# Mutating a minibinder against an immunity 8 family protein

The target is an immunity 8 family protein from Tahibacter sp.

Target sequence (possibly one domain of the protein): MKAELKWLHSPDVDLESFEPERPDCFGFLLQTGIGPAGSDAADTFDLQVCTPAWLVQQHQRDDAAPYRFGTELMIVFAYDLAVIRGALQYYCERCAGESWDEIVPKLSRIAAWEFDGYR

Starting minibinder: NFPGYPKVVRQIQIATRAFVGERLAPPDAEFTEADLAELMDRLREQFRDDMDPELDAYVEGKLQKLYDILQAQ

Computed backbone of the complex, before any changes:
């Protein structure tokens, strides 16, 4: 069994039409639909797509802690939806297991699973 | 197909985490079938303007999977 990327969307931006005001400074929530290859089933896995300049800007704005754990981030250097989709497809193709329960932890290394963190 | 509802699905996910977090706040709390039914009823009311049959079925399926996962932990 292998993971397959089913869909991408963002509640923050329209992925197909998004044009950041600054090409090197943006950030948005990306929700990914990922499920077993050959099935229509998908779980949602969330990650923040952002640029290094956006991370610096966030730290300066909100009196945040002097650190951020680098989990559930996709750091990009320009907006390119084909690059984002291709990178996620590549990662999914390398996530294999005997069951979905074995695959989910591998996906959770890069993104927040919709059913994690309830306990 | 859920891409037609990205903002409202995100809001539903946030509301779901808040409800379940409240019910599981005590260390030994269990999430019951009654809690699941109450959650679905609250989501149907809170999001009634968006809750067509397709979204309702999607949310109900996701809540059932959440319940099953919580029971297995």
């Amino acid at each position: 069994m292998k993971a397959e990327l089913k869909w991408l969307h963002s509640p923050d931006v329209d992925l197909e039409s998004f044009e950041p005001e600054r090409p090197d400074c943006f950030g948005f929530l990306l929700q990914t639909g990922i499920g077993p290859a050959g099935s229509d089933a998908a779980d949602t896995f969330d990650l923040q797509v952002c640029t290094p300049a956006w991370l610096v800007q966030q730290h300066q704005r909100d009196d945040a802690a002097p650190y951020r754990f680098g989990t559930e981030l996709m750091i990009v250097f320009a907006y390119d939806l084909a690059v984002i989709r291709g990178a996620l497809q590549y990662y999914c193709e390398r996530c294999a297991g005997e069951s979905w329960d074995e695959i989910v932890p591998k996906l959770s290394r890069i993104a927040a699973w919709e059913f994690d963190g309830y306990r | 197909n859920f891409p037609g509802y990205p903002k409202v699905v995100r809001q539903i996910q946030i509301a779901t985490r808040a409800f379940v977090g409240e019910r599981l706040a005590p260390p030994d709390a269990e999430f019951t079938e009654a809690d699941l039914a109450e959650l679905m009823d609250r989501l149907r009311e809170q999001f009634r303007d968006d809750m067509d049959p397709e979204l309702d079925a999607y949310v109900e399926g996701k809540l059932q999977k959440l319940y099953d996962i919580l029971q297995a932990q």

All structures and binding outcomes here are computed predictions, with no experiment behind them.

## Variant 1: p.Val20Asp and p.Leu70Phe

The parent, meaning the best design so far, is initially the starting minibinder. What follows from an acid in helix 1 and an aromatic ring in helix 3?

Result: Predicted binding is greatly reduced, and no reliable pose emerges. In the parent, Val20 rests against target Tyr118, and the Leu70 backbone hydrogen-bonds to target Arg119. Burying a charge against the tyrosine is plausibly costly, though either mutation could be responsible.

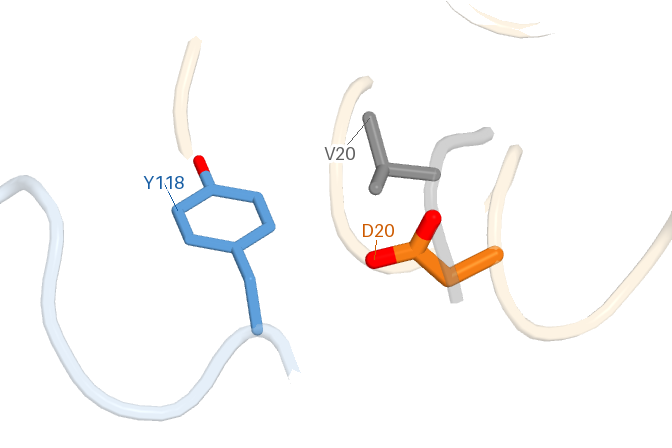
The p.Val20Asp site near target Tyr118, with the variant laid onto the parent's pose, the old side chain gray, the new one orange and target residues blue. Each close-up shows one of several predicted models, with close polar atoms joined by dashes; the discussion ignores those that don't recur across predictions.

## Variant 2: p.Val20Tyr and p.Leu66Val

What happens when position 20 grows and position 66, in helix 3, shrinks?

Result: The modelled interface deteriorates sharply. Tyr20 only grazes target residues 117–119, whereas valine packed against Tyr118. Val66 retains leucine's partners, target Phe115 and Tyr118, and binder Leu70 gains contact with Tyr118, but binder Arg10 loses its salt bridge to target Asp46. The aromatic patch may need closely matched side-chain sizes.

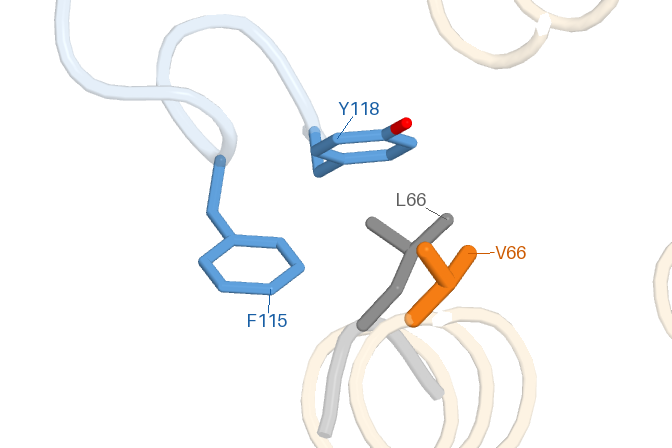
The p.Leu66Val mutation beside target Phe115 and Tyr118.

## Variant 3: p.Tyr5Asn and p.Arg48Lys

How does the binder fare with a smaller polar residue in its N-terminal loop and an exchange of bases in helix 2?

Result: Predicted binding is improved, and this variant becomes the parent. Neither position touches the target steadily before or after, so contacts do not explain the gain. An effect on the binder's own conformation is possible.

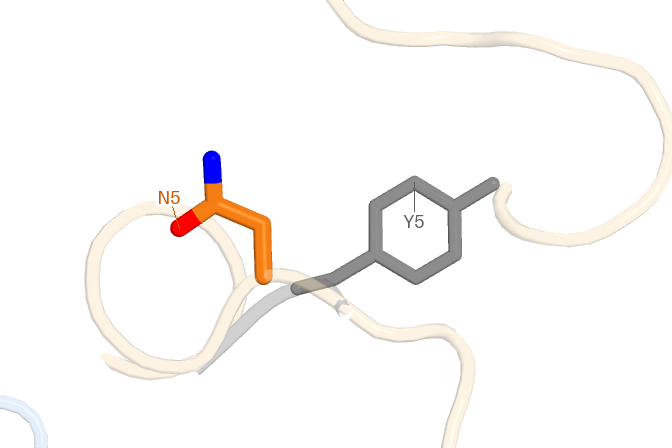
The p.Tyr5Asn site, with no target residue close enough to draw.

## Variant 4: p.Arg17Met and p.Lys62Tyr

What does removing a positive charge from both helix 1 and helix 3 do?

Result: Predicted binding is strongly reduced. Met17 still contacts target Tyr118 but lacks arginine's hydrogen bonds to the backbone of target Glu114 and Asp116. Tyr62 lies against target Phe115, giving up lysine's salt bridges to target Asp43 and Glu114 and its bond to the Ala42 backbone. New contacts elsewhere apparently cannot replace these polar anchors.

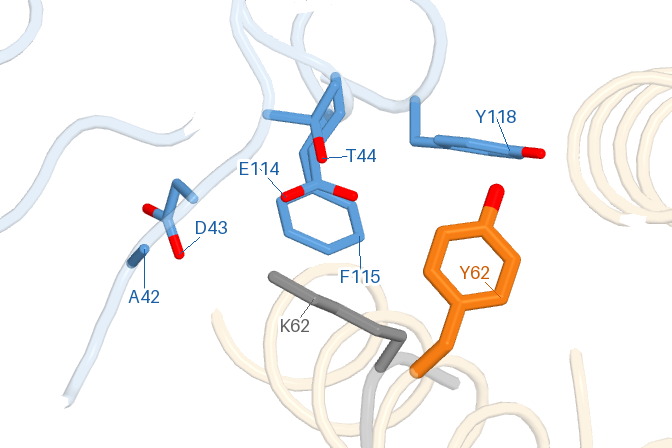
The p.Lys62Tyr mutation near target Ala42, Asp43, Glu114 and Phe115.

## Variant 5: p.Pro6Lys and p.Leu70Tyr

How does the interface respond to lysine early in helix 1 and tyrosine late in helix 3?

Result: The modelled interface deteriorates greatly. Lys6 touches target His9 as proline did, and Tyr70 packs against target Tyr118 and Arg119, which leucine only brushes in this parent. Arg119 gains bonds to the backbone of binder Pro26 and Pro27 but loses binder Leu24. That rearrangement, or the loss of proline's rigidity, may be the cost.

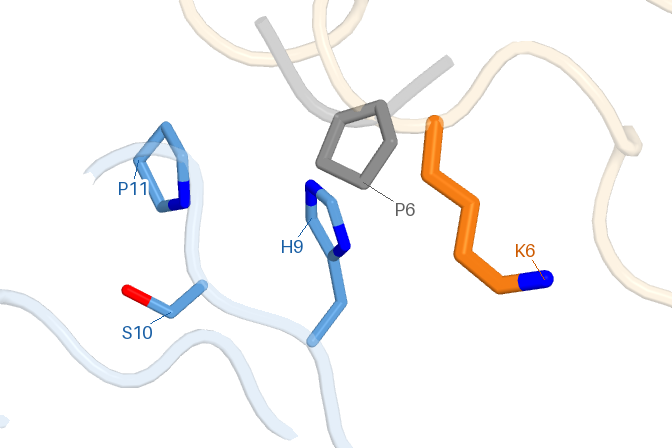
The p.Pro6Lys mutation beside target His9, Ser10 and Pro11.

## Variant 6: p.Lys7Ala and p.Leu66Ile

What is the effect of trimming a helix 1 lysine and swapping leucine for its isomer?

Result: Predicted binding is much reduced. Ala7 loses lysine's contact with target Pro11, while Ile66 still meets target Phe115 and Tyr118. Binder Arg10, Gln13 and Leu24 lose their links to target Asp46, Gln31 and Arg119, respectively. Despite added packing from helix 3, helix 1 appears less securely seated.

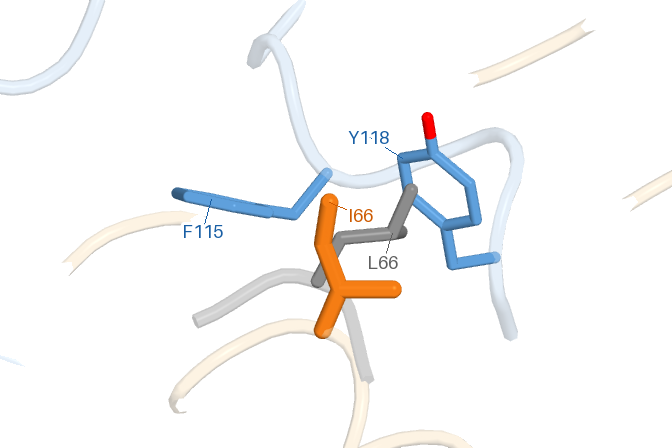
The p.Leu66Ile mutation beside target Phe115 and Tyr118.

## Variant 7: p.Tyr58Val and p.Lys62Leu

What comes of placing two aliphatic residues in helix 3?

Result: Predicted binding is severely reduced, leaving no dependable pose. The parent's Tyr58 only skims target Thr44, but its Lys62 pairs with target Asp43 and Glu114. Leucine cannot form salt bridges, making it the likelier culprit, although it is not tested alone.

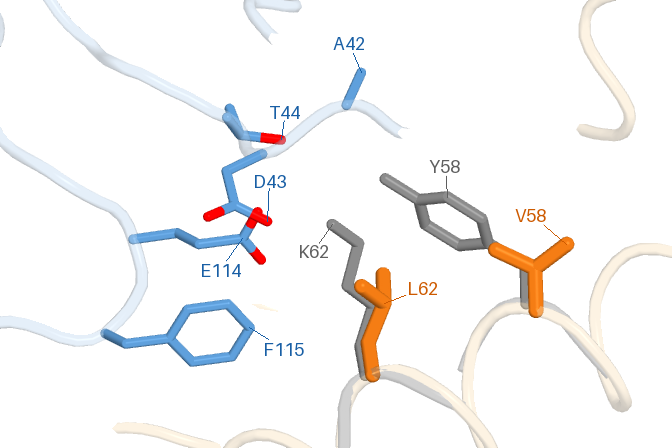
The p.Lys62Leu and p.Tyr58Val mutations, laid onto the parent's pose, near target Asp43, Thr44 and Glu114.

## Variant 8: p.Leu66Ala and p.Gln73Phe

How does a smaller residue at 66 combine with an aromatic C-terminus?

Result: The modelled interface deteriorates substantially. Ala66 still reaches target Phe115 and Tyr118, presumably covering less of their rings than leucine. Phe73 keeps glutamine's packing against target Arg119 but cannot reproduce its hydrogen bond, and binder Leu24 also loses Arg119.

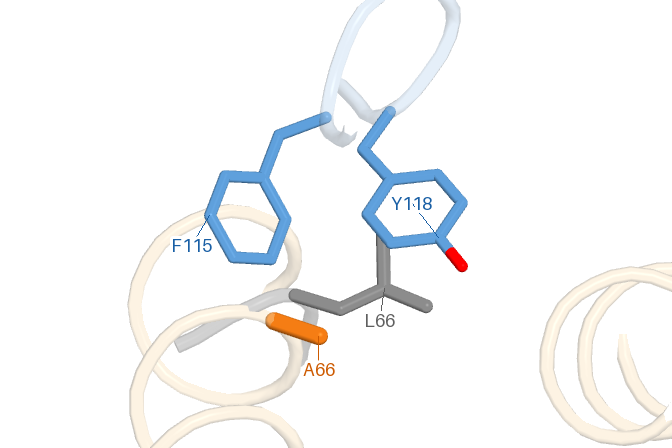
The p.Leu66Ala mutation beside target Phe115 and Tyr118.

## Variant 9: p.Pro6Thr and p.Arg17Leu

What happens with threonine and leucine at these helix 1 positions?

Result: Predicted binding is reduced by a wide margin. Thr6 preserves the contact with target His9, and Leu17 packs on target Tyr118, bonding to it through the binder backbone. However, arginine's bonds to target Glu114 and Asp116 vanish, the pose shifts, and binder Leu24 leaves target Arg119. Those bonds may help hold the helix in register.

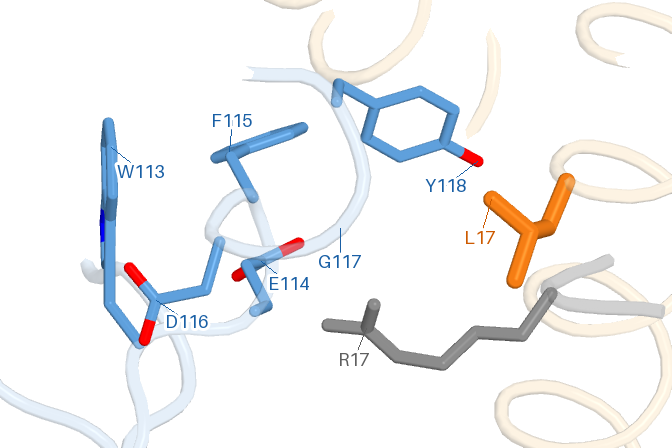
The p.Arg17Leu mutation beside target Glu114, Asp116 and Tyr118.

## Variant 10: p.Arg10Thr and p.Leu66Lys

What if helix 1 gives up a positive charge and helix 3 acquires one?

Result: The modelled interface deteriorates drastically, with no trustworthy pose. The parent's Arg10 lies along target Pro11 and Leu29 and pairs with Asp46, a role for which threonine lacks both length and charge. Lys66 would put a charge where leucine meets target Phe115 and Tyr118. Either change could be damaging.

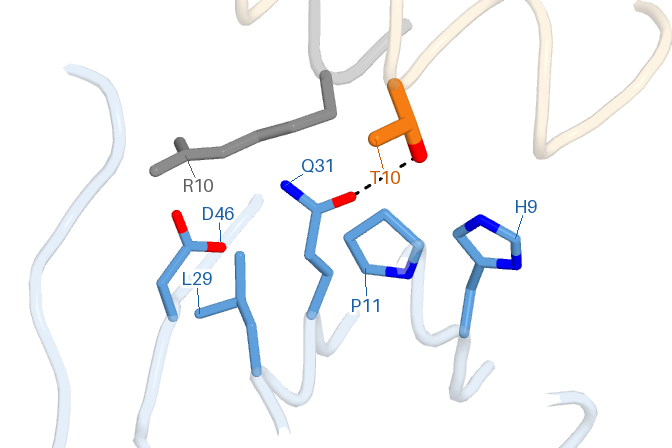
The p.Arg10Thr mutation near target Pro11, Leu29 and Asp46.

## Variant 11: p.Gly4Phe and p.Asp41Glu

What do an aromatic ring in the N-terminal loop and a longer acid in helix 2 do?

Result: The modelled interface improves, making this variant the new parent. Neither position has steady target contact in either design, but binder Lys7 gains a hydrogen bond to the backbone of target Pro11. Replacing glycine might stiffen the nearby loop, and glutamate generally suits helices better than aspartate; their contributions cannot be separated.

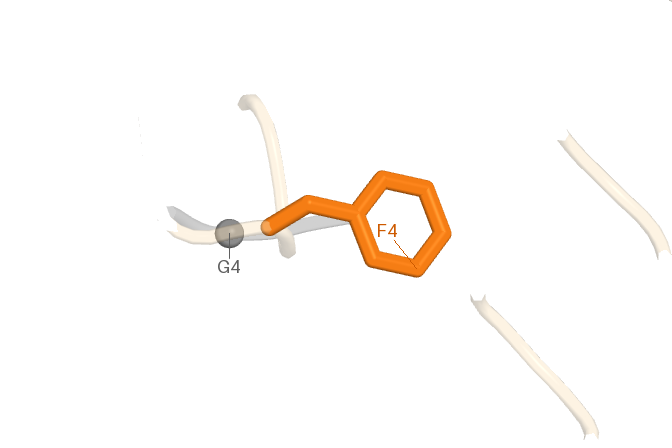
The p.Gly4Phe site, with no target residue near enough to show.

## Variant 12: p.Asn1Gly and p.Lys48Pro

What follows from glycine at the N-terminus and proline in helix 2?

Result: Predicted binding is essentially unchanged, so the parent stays. Position 1 grazes target Trp7 with either residue, and position 48 still lacks steady contact. Binder Lys7 loses its hydrogen bond to target Pro11, suggesting that this bond is not decisive.

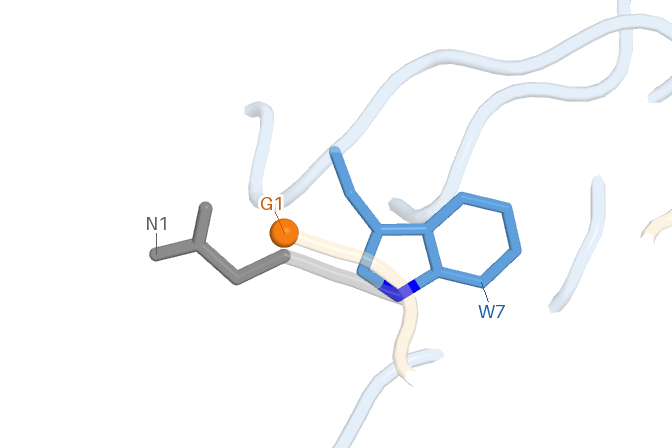
The p.Asn1Gly mutation beside target Trp7.

## Variant 13: p.Phe2Leu and p.Arg17Leu

How does the binder respond to leucine in both the N-terminal loop and helix 1?

Result: Predicted binding is heavily reduced. Leu2 keeps phenylalanine's partners, target Trp7 and His9. Leu17 settles against target Gly117 and Tyr118 without arginine's bonds to Glu114 and Asp116, and binder Leu24 again loses target Arg119. The resemblance to variant 9 points toward position 17, without isolating it.

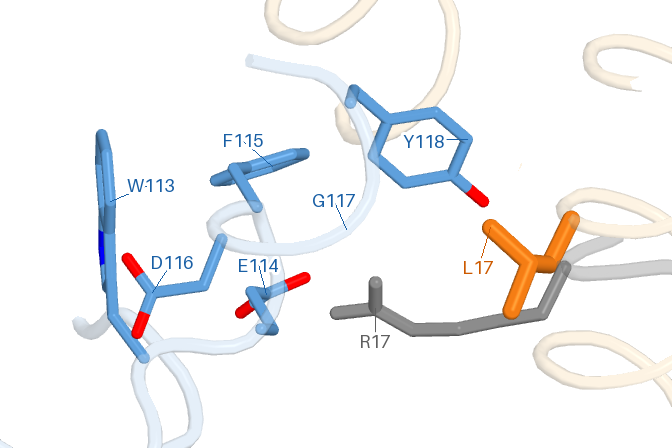
The p.Arg17Leu mutation near target Glu114, Asp116, Gly117 and Tyr118.

## Variant 14: p.Lys7Glu and p.Lys65Phe

What happens when a helix 1 lysine turns acidic and a helix 3 lysine turns aromatic?

Result: The modelled interface deteriorates severely. Glu7 abandons target Pro11 to hydrogen-bond with His9. Phe65 adds target Trp113 to the existing Phe115 contact but forfeits the salt bridge to Asp43, and binder Gln13 switches from target Gln31 to Thr44. Charge pairing may matter more here than extra aromatic packing.

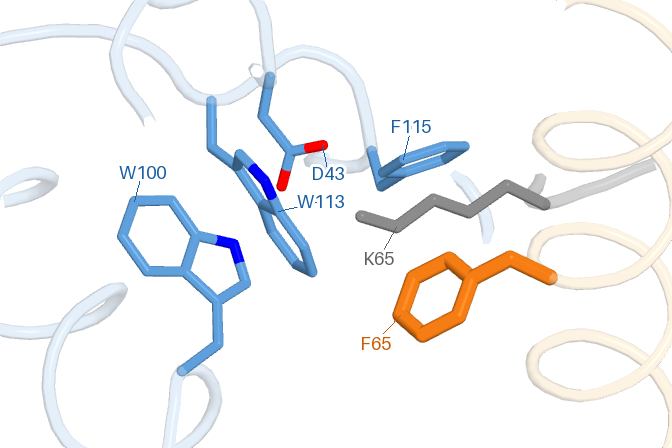
The p.Lys65Phe mutation near target Asp43, Trp100, Trp113 and Phe115.

## Variant 15: p.Asn1Gly and p.Glu54Asp

What is the effect of an N-terminal glycine with a shorter acid in helix 3?

Result: The modelled interface is about the same, and the parent is retained. Gly1 brushes target Trp7 just as asparagine does, and neither acid at 54 engages the target steadily. Both side chains appear peripheral.

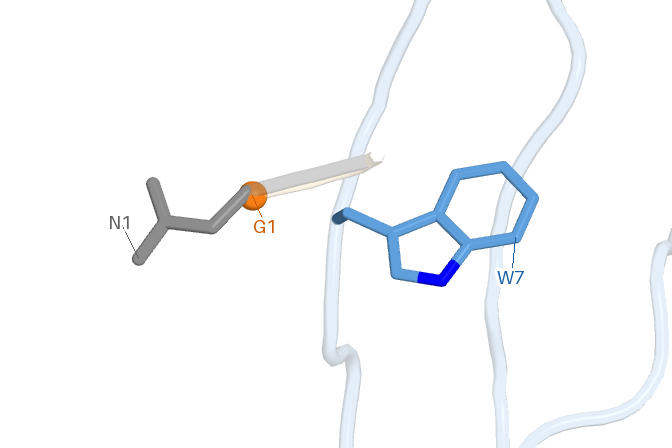
The p.Asn1Gly site next to target Trp7.

## Variant 16: p.Phe2Lys and p.Leu24Val

How do a charge at position 2 and a smaller residue late in helix 1 fare?

Result: Predicted binding is reduced. Lys2 loses phenylalanine's hold on target Trp7 and His9, while Val24 maintains contact with target Arg119. Hydrogen bonds from binder Lys7 to target Pro11 and binder Gln13 to target Gln31 also disappear. Losing the nonpolar group at 2 may loosen this end of the interface.

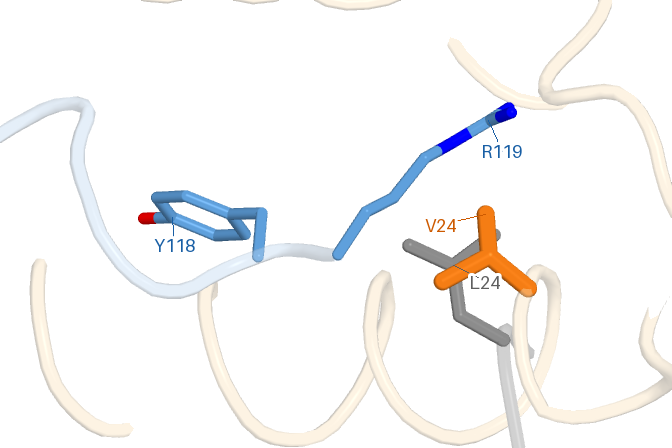
The p.Leu24Val mutation beside target Tyr118 and Arg119.

## Variant 17: p.Lys7Gln and p.Leu70Gly

What comes of a neutral amide in helix 1 and glycine in helix 3?

Result: The modelled interface deteriorates greatly. Gln7 packs on target Pro11 without lysine's hydrogen bond, and Gly70, like leucine, only skims target Tyr118. Target Arg119 exchanges binder Leu24 for Ile69. These modest changes hardly explain so large a loss; glycine may destabilize the helix.

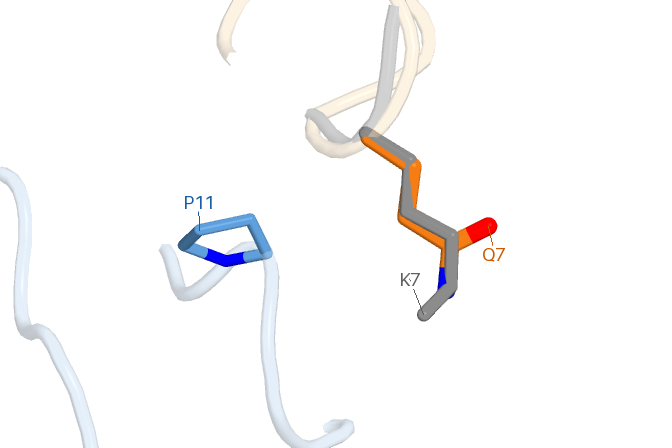
The p.Lys7Gln mutation beside target Pro11.

## Variant 18: p.Phe2Trp and p.Arg17Tyr

What do tryptophan in the N-terminal loop and tyrosine in helix 1 bring?

Result: Predicted binding is reduced. Trp2 retains target Trp7 and His9. Tyr17 packs on target Gly117 and Tyr118 and bonds to the Gly117 backbone, replacing arginine's bonds to Glu114 and Asp116. Keeping a side-chain hydrogen bond may explain why the loss is milder than with methionine or leucine, though the accompanying mutations differ.

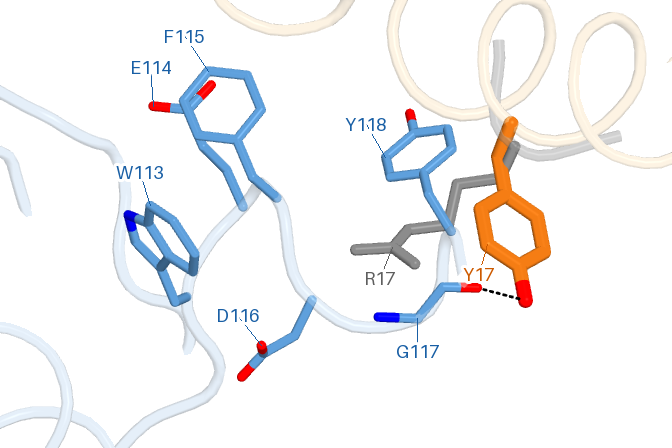
The p.Arg17Tyr mutation near target Glu114, Asp116, Gly117 and Tyr118.

## Variant 19: p.Ala18Glu and p.Glu60Arg

What happens when helix 1 gains an acid and helix 3 undergoes a charge reversal?

Result: Predicted binding is effectively unchanged, and the parent stands. Neither position contacts the target steadily before or after, which probably explains the tolerance.

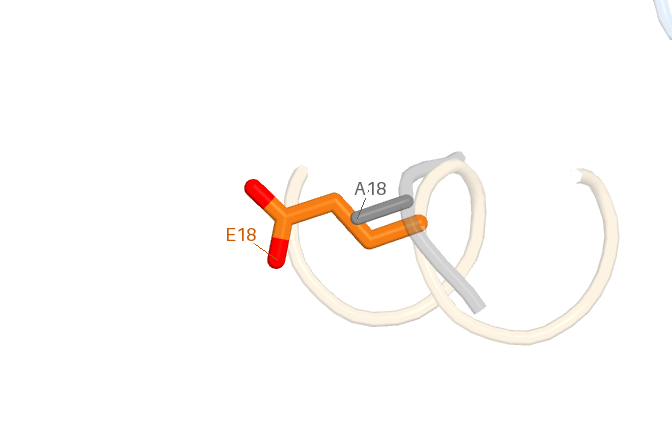
The p.Ala18Glu site, with no target residue close enough to draw.

## The resulting design

Variant 11 is the best overall, carrying p.Gly4Phe, p.Tyr5Asn, p.Asp41Glu and p.Arg48Lys. Its interface is confidently modelled, and predicted binding is greatly improved over the start, although none of these positions steadily touches the target.

Final sequence: NFPFNPKVVRQIQIATRAFVGERLAPPDAEFTEADLAELMERLREQFKDDMDPELDAYVEGKLQKLYDILQAQ

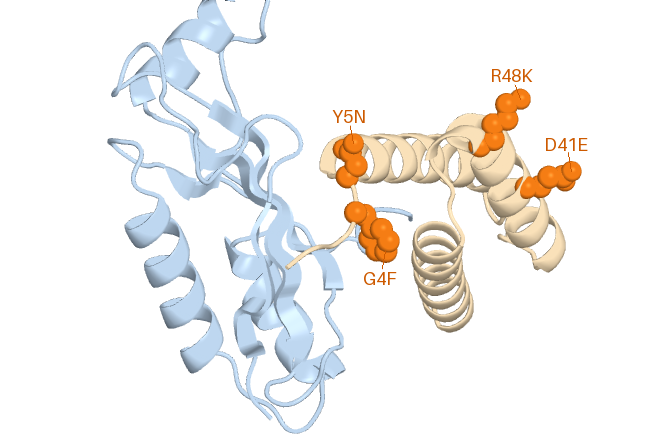
The final complex, with the target pale blue, the binder pale orange and side chains that differ from the start as orange spheres.

## What this target wants from a binder

Because mutations come in pairs, preferences at single positions are inferences. The predictions favor long, basic binder side chains at the polar anchors: Arg10 against target Asp46, Lys62 against Asp43 and Glu114, Lys65 against Asp43, and Arg17 against the backbone of Glu114 and Asp116. Binder Gln13 supplies an amide for target Gln31.

They also favor well-fitted aliphatic residues on the target's Trp113, Phe115 and Tyr118, supplied by binder Val20, Leu66 and Ile69, with Leu24 against target Arg119. At the other end, a ring at binder position 2 suits target Trp7 and His9, while binder Pro6 and Lys7 cover target His9 and Pro11.

The models argue against trading the basic anchors for hydrophobic residues, putting charges at binder positions 2, 20 or 66, and reshaping Leu66 or Leu70, even when new contacts appear. The predicted gains come from keeping the contacting side chains and varying the N-terminal loop and helix 2 away from the target.